Student: What surface does this 63-residue minibinder cover on its target, an endodeoxyribonuclease from an unclassified Caudoviricetes virus?

The target sequence, possibly one domain of the protein, is: MRDVSLDIETLGTKPGSIILSIGAVAFDPEDYNPERLWSGAYYRNISVLSSIMRGMTMDEESVKWWVDPERDAARAAFDSDELSLPDALREFAGWFGAVPGGVRHIYAKPPSFDCVLIEGAFRRANVPVPWGFRQPRCVRTVLDWSGFDAKTVPFNGTKHHALDDAIHQATVVQMAKAAMR

The starting binder is: NEFDEWIANFLDALLGLKEEKYALGILEFAKKLLRAFQKNPDVSPELKQKMKDKVDRFEKRIQ

Structure prediction before any mutation:
């Protein structure tokens, strides 16, 4: 049984906000191994046009954050191929459902952001959410209980890239859980 | 129609961010969005032209 680490990038912070990309990895939260931190990866840019046509929104603060020159490296990720919102969500749901042994938990930081926003997008696109309501887990709660300092985990890749953030998050969960033992 | 108005208003909100620090990034984003609209057969020719005019005016304004 594997868990999933989820990260999304958005043009807003409230339900209905445009989702720019989905990043996810399958991992074992109990088995920290620096050579094999995760076992499957997913990344998808989502067409902003497709989302706009379905009534999704942006906020000024999020747009400013993304167009800030400090985000030039992270913005380069959006040069990859994109899919329409429904096609991206079907693709992601298919990937999630194909995780060997099934998915036990899906981690986000926090699920009240990532899971709430992406579940709203699933509803707008008329695509079934691939997880049950008991499956989300909060990285912030794991950090609070463990006392683990996430700043001690080196970041590999590009910060604010959904896949690279999801990979880092999985590592943080693994190390935090190891610290609790 | 309502959808054309919604989309036009979205672009207006994006292009209304006036801080010079962000102007080139906003233009790049708006141009990427315009290209996507131009390629989509479900977007009316009238909306495609309206969006192009808005992006062109913004580009001239920041030059």

Tutor: Two binder helices and their adjoining loops cover a largely hydrophobic patch that includes target Leu11, Ile18, Val48, Leu49, Ile52 and Met58. They also reach a more charged helical stretch bearing target Glu60, Lys64 and Asp68. Every structure and binding effect we discuss is computed, not measured.

Student: Binder Lys32, in helix 2, hydrogen-bonds to the backbone of target Phe78. Is K32V a gain-of-affinity substitution?

Tutor: No, it sharply reduces predicted affinity. The mutant cannot be placed reliably on the target, so its contacts are unknown. Valine's side chain cannot donate that hydrogen bond and suits a helix less well, and either could matter.

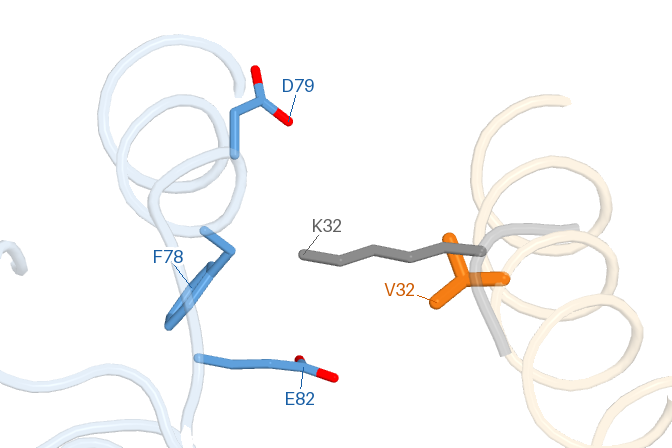
K32V beside target Phe78, Asp79 and Glu82, with the old side chain gray, the new one orange and target residues blue. The close-ups each come from a single predicted structure, whose polar contacts are dashed; some don't hold up in repeat predictions, and the text doesn't count them.

Student: Binder Phe3, in helix 1, only grazes target Met53. Can F3K be regarded as beneficial for engagement of the target?

Tutor: Yes, it is predicted to be highly beneficial, and this mutant becomes the running best. Lysine also just grazes target Met53, so that contact doesn't explain the gain. Perhaps this peripheral position prefers a side chain comfortable in water.

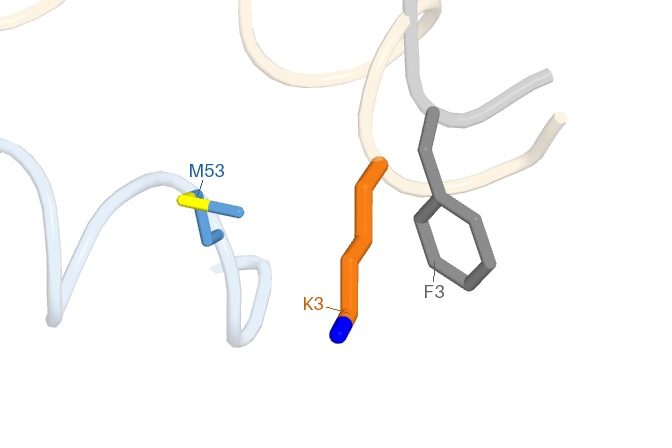
F3K beside target Met53.

Student: Binder Phe10, in helix 1, rests against target Ile18, Ile52 and Met58. Does F10V make this a weaker binder?

Tutor: Yes, it is predicted to be weaker than the running best. Of those partners, valine keeps only target Ile52, and several neighboring contacts shift. It is probably too short to span this hydrophobic patch.

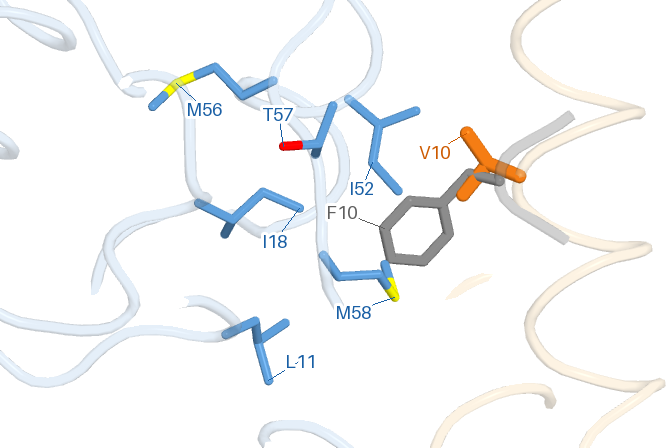
F10V among target Leu11, Ile18, Ile52, Met56, Thr57 and Met58.

Student: Binder Ala13, in helix 1, brushes target Met58. Would A13S be considered an affinity-maturing change?

Tutor: No, computed affinity stays about flat. Serine makes the same faint contact, and its hydroxyl seems to offer the nonpolar methionine little.

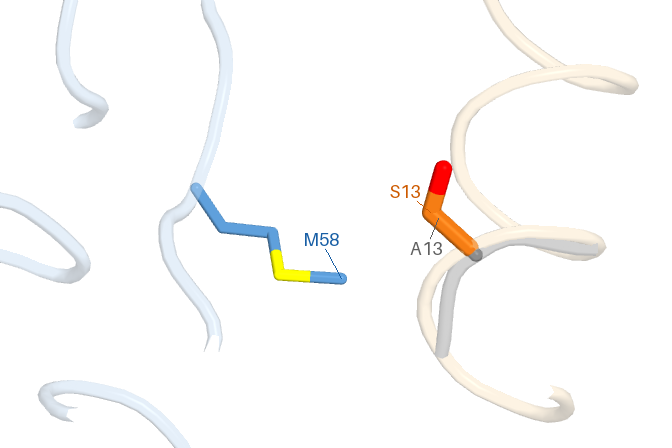
A13S beside target Met58.

Student: Binder Gly25, in helix 2, lies just within reach of target Val67. Is G25M a gain-of-affinity mutation?

Tutor: No, predicted affinity falls steeply, and no trustworthy bound arrangement emerges. The helix may approach the target too closely here to accommodate a long side chain.

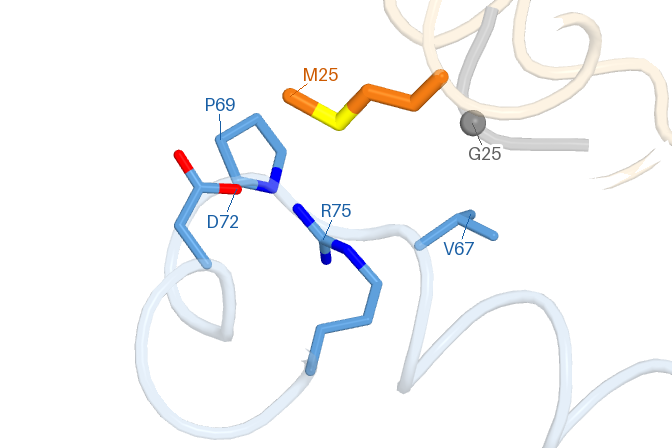
G25M near target Val67, Pro69, Asp72 and Arg75.

Student: Returning to binder Ala13 and its light touch on target Met58, can A13V be regarded as beneficial?

Tutor: No, it is predicted to be inconsequential. Valine does settle against target Met58, while binder Glu19 stops packing against target Lys64. The two effects may cancel, or both may be minor.

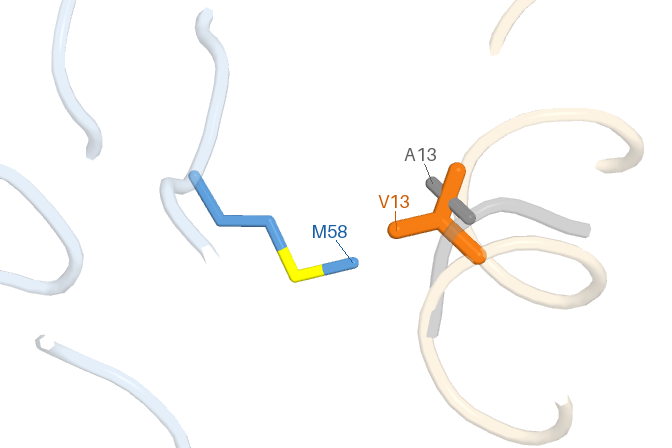
A13V beside target Met58.

Student: In the running best, binder Ile7 in helix 1 sits against target Leu49, Ile52 and Met53. I was wondering whether I7K weakens binding.

Tutor: Yes, modelled binding is much weaker. Lysine retains packing only with target Met53. Binder Leu14 gains a contact with target Met58, while binder Trp6 loses one with target Arg54. The likely cost is putting a charge against a nonpolar surface.

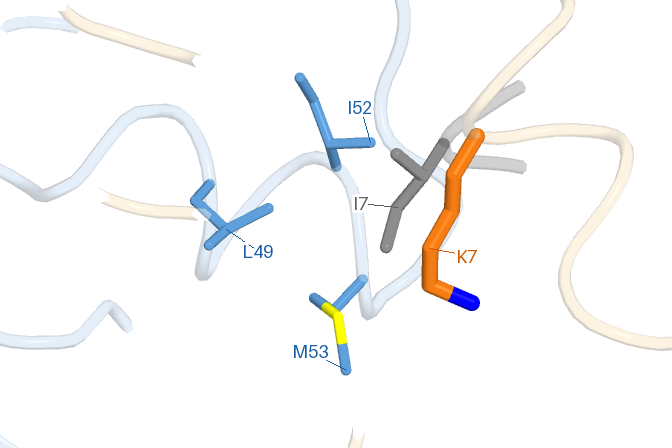
I7K near target Leu49, Ile52 and Met53.

Student: Would I7E, replacing that same isoleucine on the same patch, be considered affinity-maturing?

Tutor: No, it severely erodes predicted affinity. Glutamate only skims target Ile52 and Met53, and binder Trp6 shifts its contacts. Since both charges fare badly, the trouble is probably charge itself, which is costly to withdraw from water.

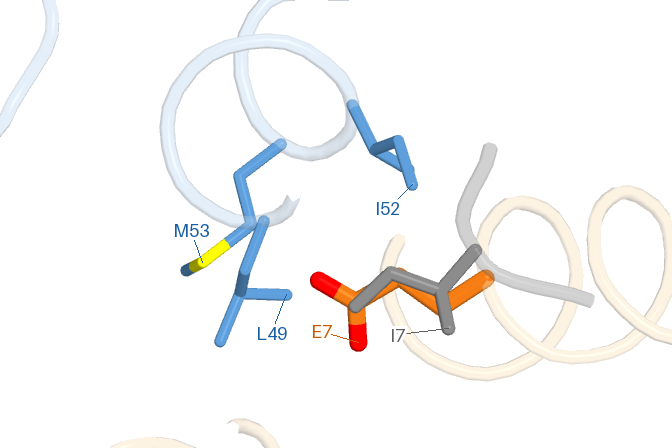
I7E near target Leu49, Ile52 and Met53.

Student: F10M replaces the binder ring that meets target Ile18, Ile52 and Met58. Does it gain affinity?

Tutor: No, it reduces computed affinity. Methionine keeps target Ile52 and Met58 but misses Ile18, and contacts elsewhere are both gained and lost. Its flexible chain may fill the space less firmly than the ring.

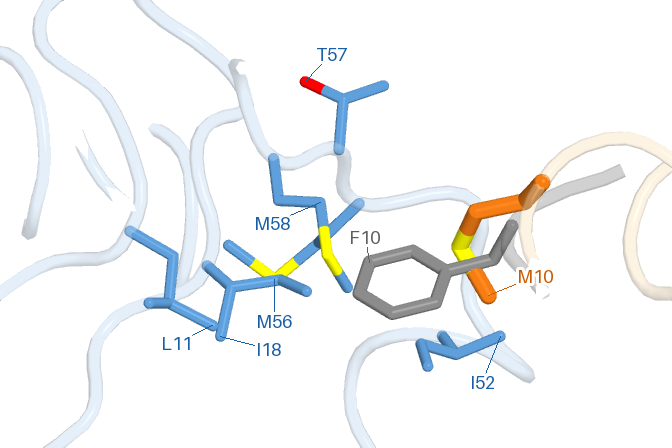
F10M among target Leu11, Ile18, Ile52, Met56, Thr57 and Met58.

Student: Binder Ala36, in helix 2, nestles against target Leu49. Can A36W be regarded as beneficial for engagement?

Tutor: No, it is predicted to be very detrimental. The mutant's placement is too uncertain to read contacts from, but an indole ring plausibly crowds a spot where a methyl group already reaches the target.

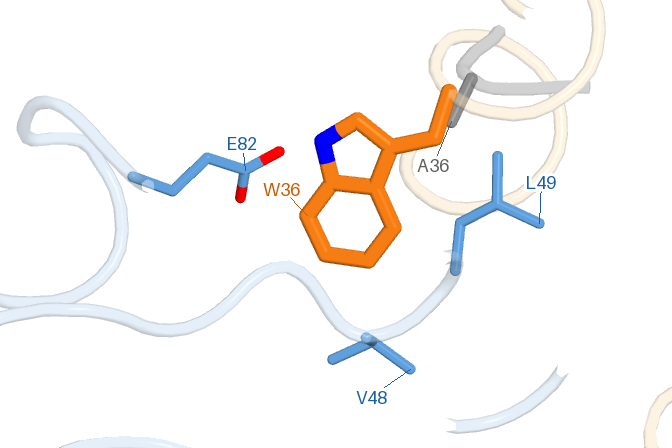
A36W near target Val48, Leu49 and Glu82.

Student: Binder Leu17, in the loop between helices 1 and 2, contacts target Glu60 and Val63. Might you tell me if L17I makes a weaker binder?

Tutor: Not weaker; stronger, in fact, by prediction, so L17I joins F3K in the running best. Isoleucine keeps both partners and adds target Lys64, which loses its packing with binder Glu19. Branching nearer the backbone may fit better against the nonpolar portions of these target side chains.

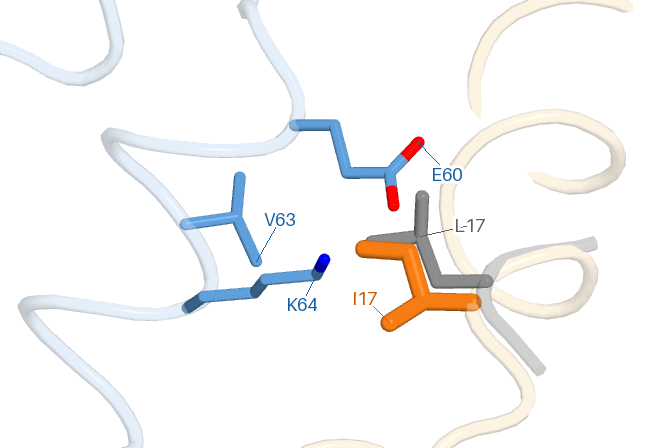
L17I near target Glu60, Val63 and Lys64.

Student: Binder Lys3 has only a glancing contact with target Met53. Would K3L be considered affinity-maturing?

Tutor: No, it erodes predicted affinity. Leucine packs against target Met53, but binder Ile7 loses its hold on target Ile52 and Met53. Both leucine and phenylalanine trail lysine here, which suggests a preference for a polar or charged residue.

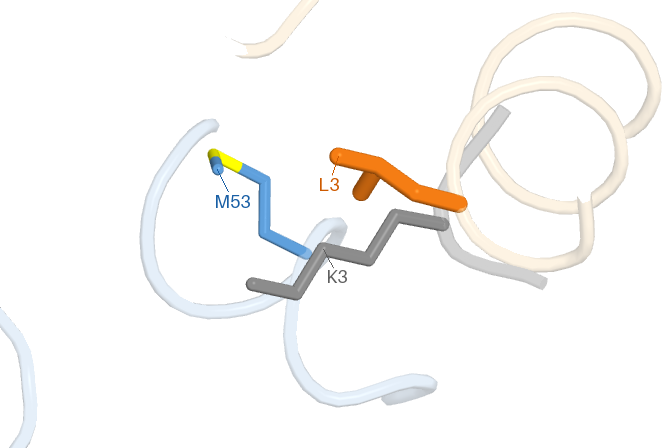
K3L beside target Met53.

Student: Binder Phe37, in helix 2, leans on target Leu49. Is F37A a gain-of-affinity substitution?

Tutor: Yes, predicted affinity improves, and F37A is carried into the running best. Alanine hardly reaches target Leu49, but binder Leu33 switches to it from target Val48. Binder Phe10 picks up target Val48, and binder Trp6 gains target Ile52. Removing the bulky ring may let its neighbors seat better.

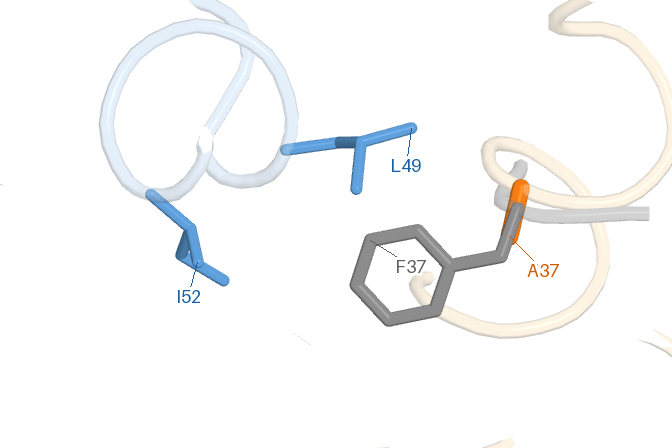
F37A near target Leu49 and Ile52.

Student: Binder Phe10 now touches target Ile18, Val48, Ile52 and Met58. Does F10I weaken binding?

Tutor: It is predicted to be about equivalent, so phenylalanine stays. Isoleucine keeps only target Ile52 and Met58, as methionine does, so contacts alone don't explain the tolerance. It may help to be larger than valine and stiffer than methionine, but this mutant also carries L17I and F37A, which those two lack.

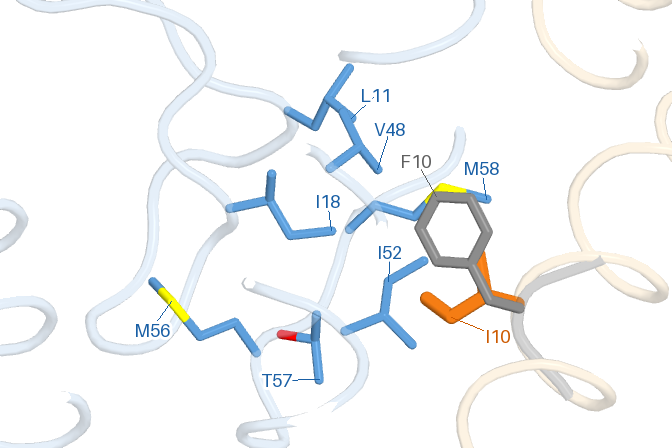
F10I among target Leu11, Ile18, Val48, Ile52, Met56, Thr57 and Met58.

Student: Binder Ile7 still lies against target Leu49, Ile52 and Met53. Would I7T mature affinity?

Tutor: No, modelled affinity stays roughly flat. Threonine touches those residues only lightly, and binder Trp6 loses its packing with target Ile52. This suggests that avoiding charge matters more here than close packing, although the running best has changed since the charged mutants.

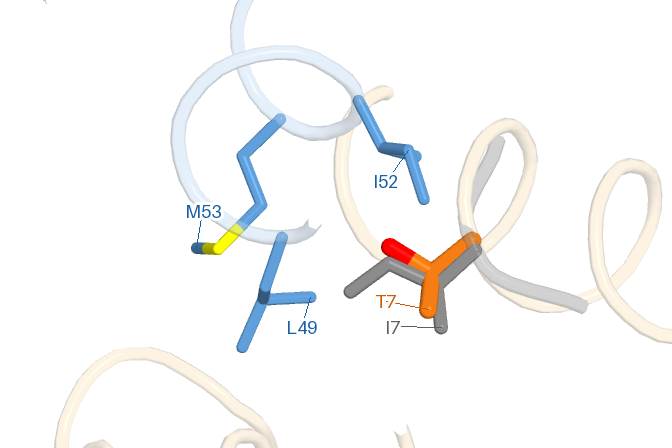
I7T near target Leu49, Ile52 and Met53.

Student: Binder Lys32 still donates its hydrogen bond to the backbone of target Phe78. Is K32R a gain-of-affinity mutation?

Tutor: No, predicted affinity is essentially unchanged. Arginine keeps the bond, packs against target Phe78 and adds a salt bridge to target Asp79. Taken with valine's result, this suggests that a long hydrogen-bond donor matters and that the extra contacts add little.

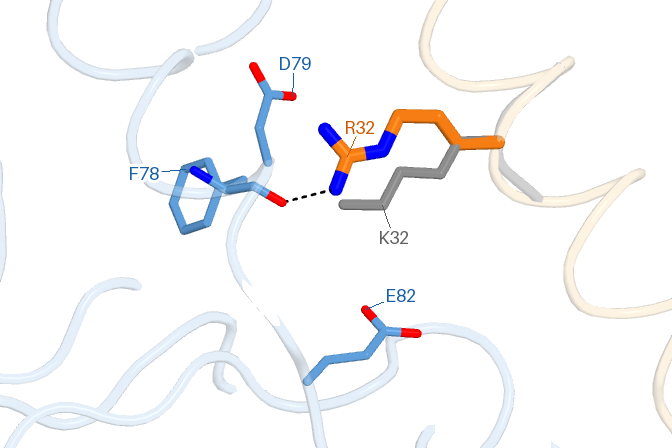
K32R beside target Phe78, Asp79 and Glu82.

Student: Binder Asp42, in the loop after helix 2, scarcely meets target Met53. Can D42E be regarded as beneficial?

Tutor: No, it is computed to be inconsequential. The longer glutamate does lie against target Met53, but such a peripheral contact probably contributes little.

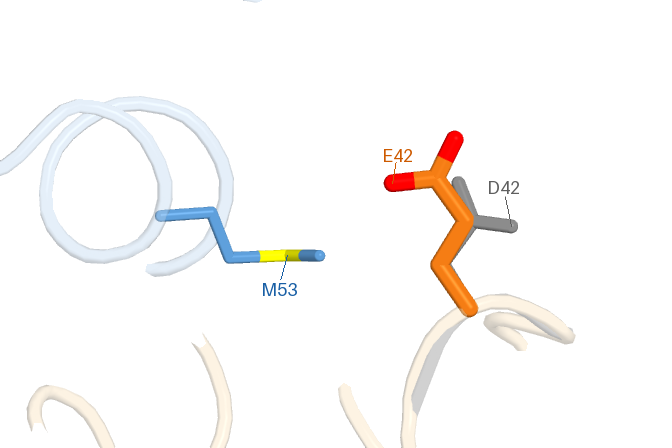
D42E beside target Met53.

Student: Which design comes out best overall?

Tutor: The one carrying F3K, L17I and F37A. It is predicted to bind far better than the start, and its interface is modelled with confidence.

Its sequence is: NEKDEWIANFLDALLGIKEEKYALGILEFAKKLLRAAQKNPDVSPELKQKMKDKVDRFEKRIQ

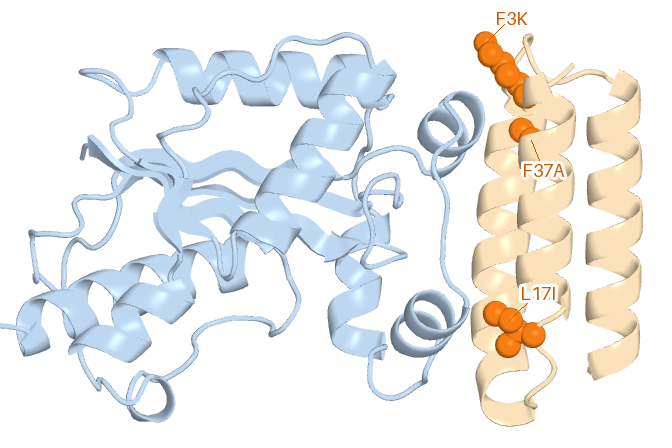
The whole final complex, with the target pale blue, the binder pale orange and the side chains that differ from the start as orange spheres.

Student: So what does this target want from a binder?

Tutor: The predictions favor a hydrophobic center, with binder Trp6, Ile7, Phe10, Phe29 and Leu33 covering the patch around target Val48, Leu49, Ile52 and Met58. Alongside it, binder Ile17 and Tyr22 lie on the helix bearing target Lys64. Binder Glu19, Lys21 and Glu28 form salt bridges with target Lys64, Asp68 and Arg75, respectively. Several of these binder positions are never varied here, so their roles rest on the modelled structure alone.

Among the varied binder positions, the predictions favor lysine over a hydrophobic residue at 3, an uncharged side chain at 7, and phenylalanine at 10, with isoleucine tolerated there in the final design. They also favor isoleucine over leucine at 17, lysine or arginine at 32 to reach the target backbone, and small residues at 25, 36 and 37.

They argue against charge at binder position 7, valine or methionine at 10, valine at 32, and bulk at those small positions in helix 2. An added contact, as at binder positions 13, 32 and 42, does not by itself improve predicted binding.